Substitutions in a nanobody against a HicB family protein

The target was a HicB family protein from Lichenibacterium minor, possibly a single domain of it: MKPYIGIVHHDAGSAYGVTFPDASGCFSASDTIDDVFVTAEEALGLWLETAAAEMSAIPQPRDLSVLRCDAHWVESFADAAFVIAVPSPARAFHVAA

The starting nanobody, numbered sequentially along the chain rather than by an antibody scheme, was: QVQLVESGGGLVQPGGSLRLSCAASGSISGANVMGWYRQAPGEQRESVASMVGGRWIYYADSVKGRFTISRDNAKNTVALQMNSLKPEDTAVYYCHAQNFSRRDRGAYWGQGTQVTVSS

All structures and binding outcomes below were predicted by computation, not measured.

Round 1 combined F100Y and R105H in the binder's CDR3 and ranked worse than the starting design, which remained the baseline. Tyr100 kept the contacts of Phe100 with target Ala29, Thr39 and Ala43 but lost Ser28. His105 formed a hydrogen bond to target Glu42 where Arg105 had formed a salt bridge, and binder Gly53 lost its backbone hydrogen bond to target Ala15. The weaker charge pairing may have contributed, although neither substitution was tested alone.

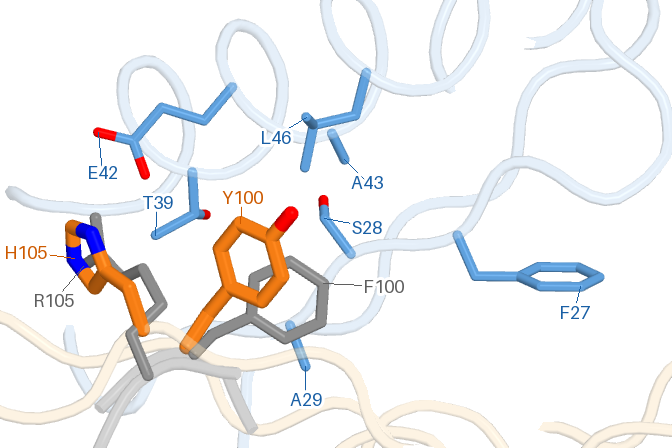
F100Y and R105H near target Ala29, Thr39, Glu42 and Ala43, with old side chains in gray, new ones in orange and target residues in blue. Each close-up shows one of several predicted models, with close polar atoms joined by dashes; the text counts only contacts that most of the models share.

In round 2, S50G in CDR2 produced a large predicted loss. Binder Ser50 had rested against target Phe27, and with glycine there the complex could not be modelled reliably. Removing the side chain may have left a gap beside the ring or made the binder's backbone too flexible.

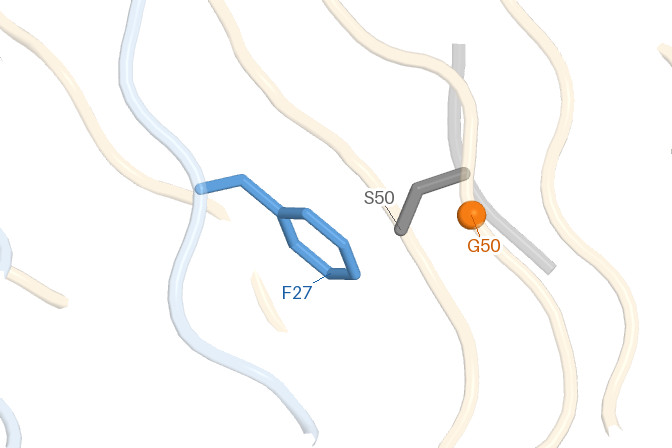
S50G beside target Phe27.

Round 3 paired Y58F with Y59W in CDR2, and predicted binding was reduced. Phe58 still touched target Phe27 and Trp73, while Trp59 lost the marginal contact of Tyr59 with target His72. Elsewhere, binder Asn32 gained contact with target Ala29 and binder Phe100 with Phe27, but binder Ala31 lost its hold on target Ala29, Ser30 and the hydrogen bond to Asp31. The cost may therefore have arisen away from the substituted sites.

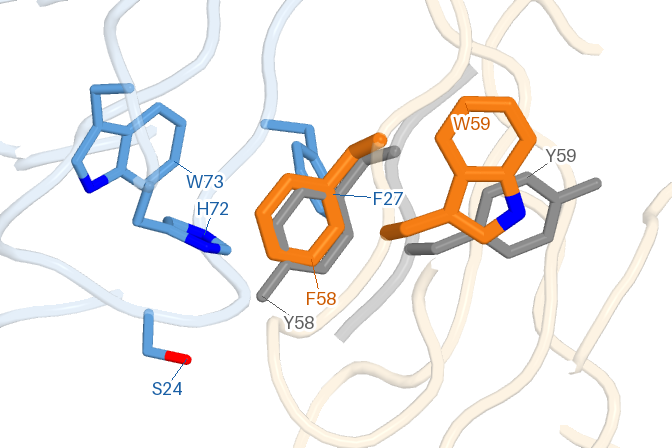
Y58F and Y59W with target Ser24, Phe27, His72 and Trp73.

Round 4 introduced G30Y and V33L in CDR1, and predicted affinity decreased sharply. Binder Gly30 had only grazed target Asp31, while Val33 had lain against target Phe27 and Ser28. The variant had no dependable placement, suggesting that at least one of the larger side chains did not fit.

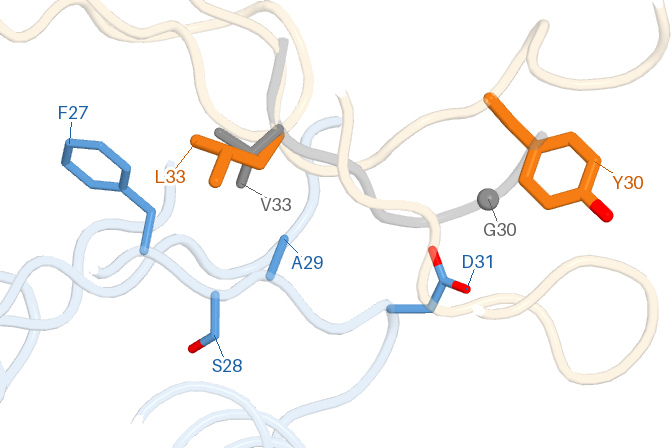
G30Y and V33L laid onto the earlier design's pose, near target Phe27, Ser28 and Asp31.

Round 5 combined G30S with F100Y and ranked far worse. Binder Ser30 only brushed target Ala15 and Asp31. Tyr100 kept the phenylalanine's contacts and added a hydrogen bond to the backbone of target Phe27, but binder Gly53 lost its bond to target Ala15 and binder Arg55 left target Ser14. The Gly53 bond had also disappeared in round 1, so the tyrosine may have disturbed the seating of CDR2.

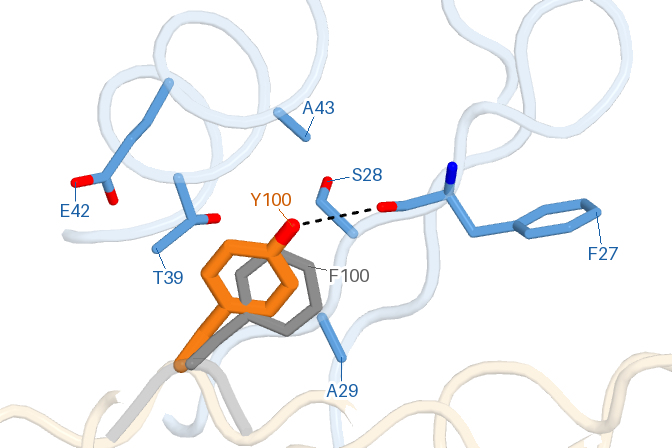
F100Y among target Phe27, Ser28, Ala29, Thr39 and Ala43.

In round 6, A31R in CDR1 and W56H in CDR2 were expected to hurt binding severely. Arg31 formed a salt bridge with target Asp31 but gave up the alanine's backbone hydrogen bond to it and its contacts with Ala29 and Ser30. Trp56 had hydrogen-bonded to target His9 and touched Thr19 and Ser76, whereas the smaller His56 made no lasting contact, and neighbouring CDR2 contacts rearranged. The new charge pair apparently could not offset these losses.

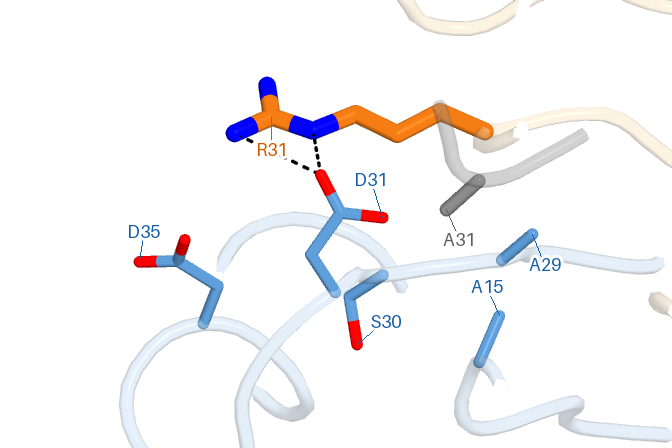
A31R near target Ala29, Ser30 and Asp31.

Round 7 tested V52E in CDR2, which gave a predicted gain and became the baseline. Glu52 lay against target Gly17 and Phe27, as valine had, but the binder shifted on the target. Binder Arg55 now touched target His9 and formed a salt bridge with Asp79, and binder Trp56 reached target Ile7. The hydrogen bonds from binder Tyr37 to target Gly25 and binder Gly53 to target Ala15 were lost. Because the glutamate made no salt bridge with the target, its benefit probably came through the repositioning.

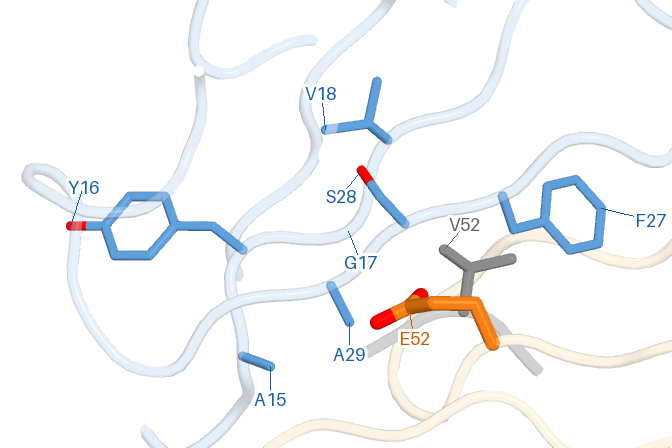
V52E beside target Gly17 and Phe27.

In round 8, R55Q in CDR2 greatly reduced predicted binding, and no convincing complex emerged. Glutamine is polar but neutral and shorter than arginine, so it could not reproduce the salt bridge from binder Arg55 to target Asp79. That pairing may have anchored the shifted pose.

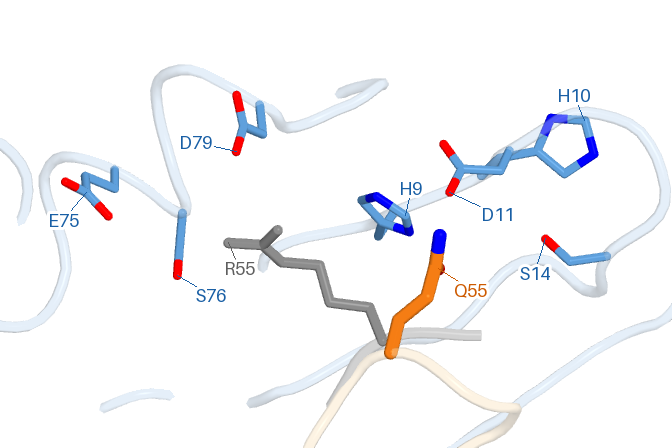
R55Q laid onto the earlier design's pose, near target His9 and Asp79.

Round 9 added G54N in CDR2 and S101G in CDR3, and predicted affinity increased. Both joined V52E in the baseline. Binder position 54 made no persistent target contact before or after, and position 101 stayed at the fringe of target Asp31. Binder Glu52 gained contact with target Ala29, which might reflect a small loop adjustment, but the contacts did not clearly explain the gain or show which substitution produced it.

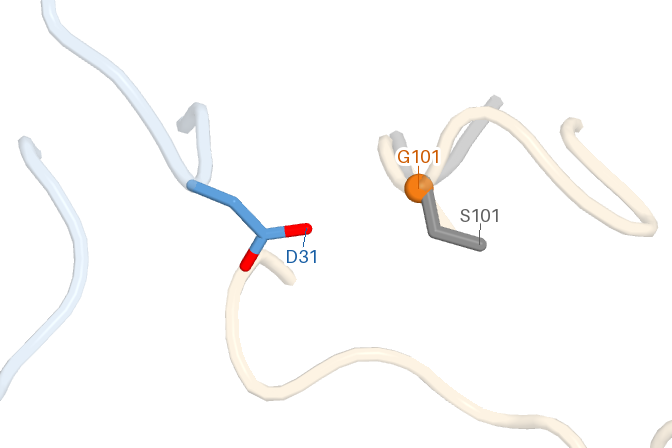
S101G near target Asp31.

Round 10 made S29T and N32I in CDR1, resulting in a large predicted loss. In the baseline, binder Ser29 hydrogen-bonded to target Asp31 and Asn32 skimmed target Ala29. The variant could not be placed with confidence. Both new side chains branch close to the backbone, and either may have distorted the loop.

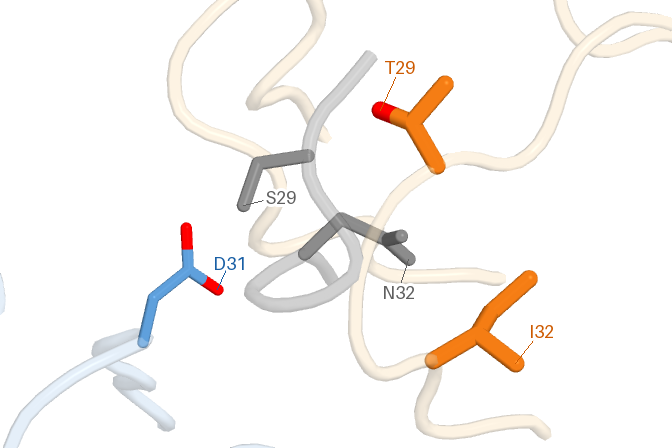
S29T and N32I with target Asp31.

Round 11 tried R55S, which ranked far worse and left the binding mode uncertain. Binder Arg55 had reached past target His9 to pair with Asp79, and a short, uncharged serine was unlikely to replace either interaction.

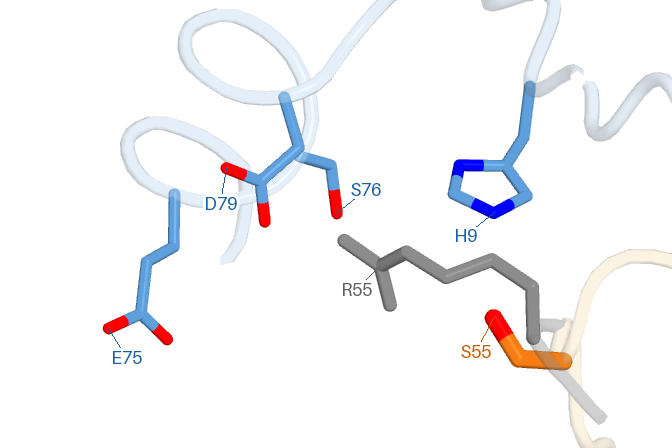
R55S laid onto the earlier design's pose, near target His9 and Asp79.

In round 12, A31S in CDR1 lowered predicted affinity substantially. Binder Ser31 still touched target Ala29 and Ser30 and hydrogen-bonded to Asp31, but the alanine's close fit against Asp31 and its backbone hydrogen bond were gone. The site may favor a small nonpolar side chain that lets the backbone approach, although these modest changes did not fully explain so large a drop.

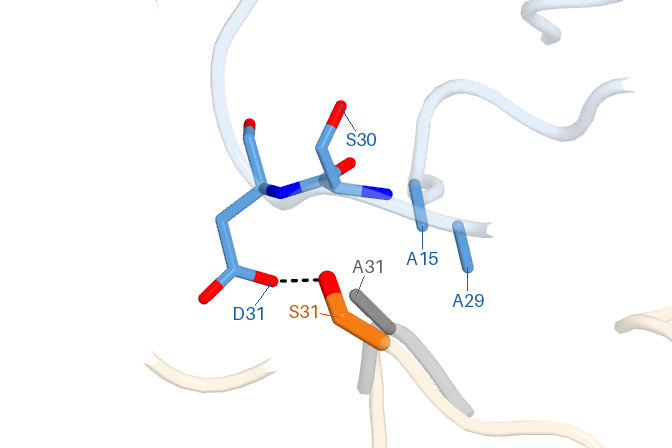
A31S beside target Ala29, Ser30 and Asp31.

Round 13 combined S50V and W56S in CDR2 and was expected to hurt binding greatly. Binder Ser50 had been only lightly in touch with target Gly25 and Phe27. Trp56, however, had covered target Ile7, His9, Gly17, Val18, Thr19, Phe27 and Ser76 and hydrogen-bonded to the Gly17 backbone. No reliable pose remained. Losing the broad indole ring was the likelier cause, though the valine may also have contributed.

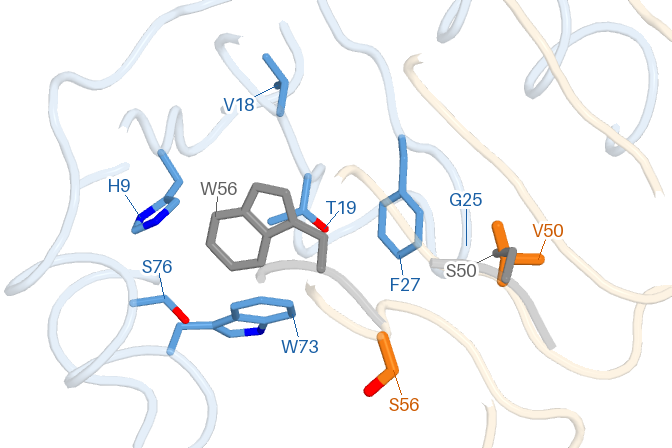
S50V and W56S laid onto the earlier design's pose, near target His9, Thr19, Gly25 and Phe27.

Round 14 paired R55N with F100W, and predicted binding fell steeply, with no well-defined complex. Asparagine removed the charge with which binder Arg55 met target Asp79, while tryptophan added bulk where binder Phe100 fitted against target Ser28, Ala29, Thr39 and Ala43. Given the earlier results at position 55, the asparagine could have been enough, so the tryptophan's effect stayed unresolved.

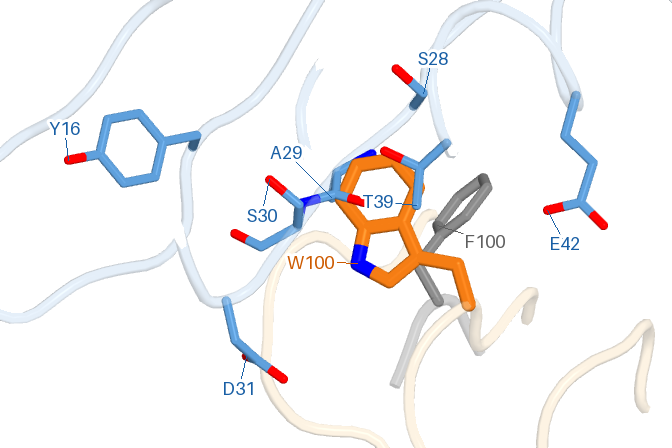
F100W laid onto the earlier design's pose, near target Ser28, Ala29 and Thr39.

In round 15, Y58R and F100S together ranked far worse, and the binder found no credible position. Binder Tyr58 had lain against target Ser24, Gly25 and Phe27, and Phe100 had spanned the target's strand at Ser28 and Ala29 and its helix at Thr39 and Ala43. Exchanging these rings for a charged chain and a small polar group probably sacrificed packing, at one site or both.

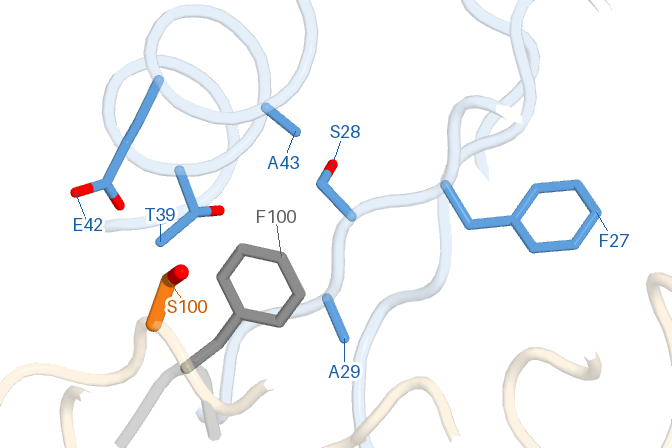
F100S laid onto the earlier design's pose, near target Ser28, Ala29, Thr39 and Ala43.

Round 16 tested R55G and gave a large predicted loss, again without a trustworthy pose. Glycine left no side chain to meet target His9 or Asp79. Like glutamine and serine, it lacked the arginine's positive charge and reach, which supported the inference that this pose depended on them.

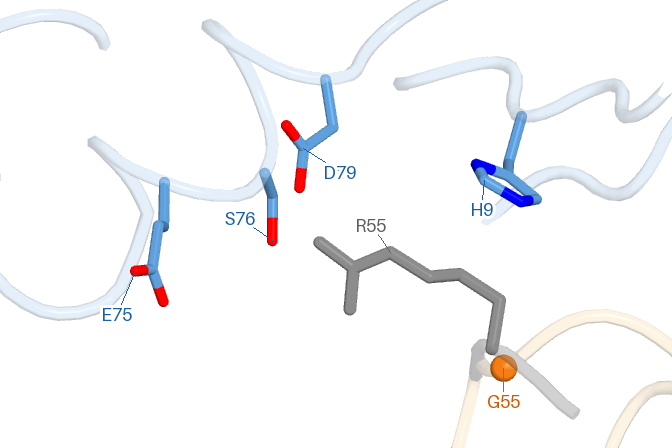
R55G laid onto the earlier design's pose, near target His9 and Asp79.

The best design was the round 9 baseline, carrying V52E, G54N and S101G. It ranked far better than the start and had a confidently predicted interface. Its sequence was: QVQLVESGGGLVQPGGSLRLSCAASGSISGANVMGWYRQAPGEQRESVASMEGNRWIYYADSVKGRFTISRDNAKNTVALQMNSLKPEDTAVYYCHAQNFGRRDRGAYWGQGTQVTVSS

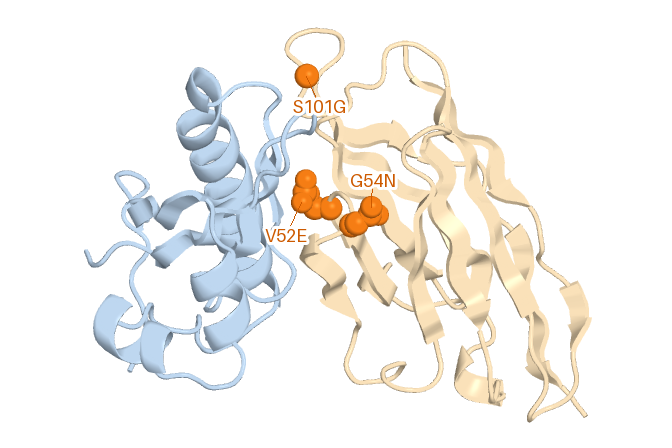
The whole final complex, with the target in pale blue, the binder in pale orange and side chains that differ from the start as orange spheres.

Overall, the predictions favored aromatic side chains over the target's strands and positive charges facing its acidic helices. Binder Trp56 covered the sheet around target His9 and Gly17, while binder Val33, Glu52 and Tyr58 surrounded target Phe27, and binder Phe100 filled the space between strand and helix. Binder Arg55, Arg102 and Arg105 paired with target Asp79, Asp35 and Glu42, respectively. The evidence was strongest for Arg55, and Arg102 was never varied. Near target Asp31, the predictions favored small binder residues, with Ser29 and the Ala31 backbone supplying hydrogen bonds. Glu52 was preferred to valine, and Asn54 and Gly101 were supported only as a pair.

The predictions argued against a shorter, neutral residue at binder position 55, glycine at 50 and even serine at 31. They also disfavored bulkier CDR1 residues and replacement of the rings at 56, 58 and 100, though that evidence came from combined substitutions. An added hydrogen bond or salt bridge did not bring a predicted gain when existing contacts were lost alongside it.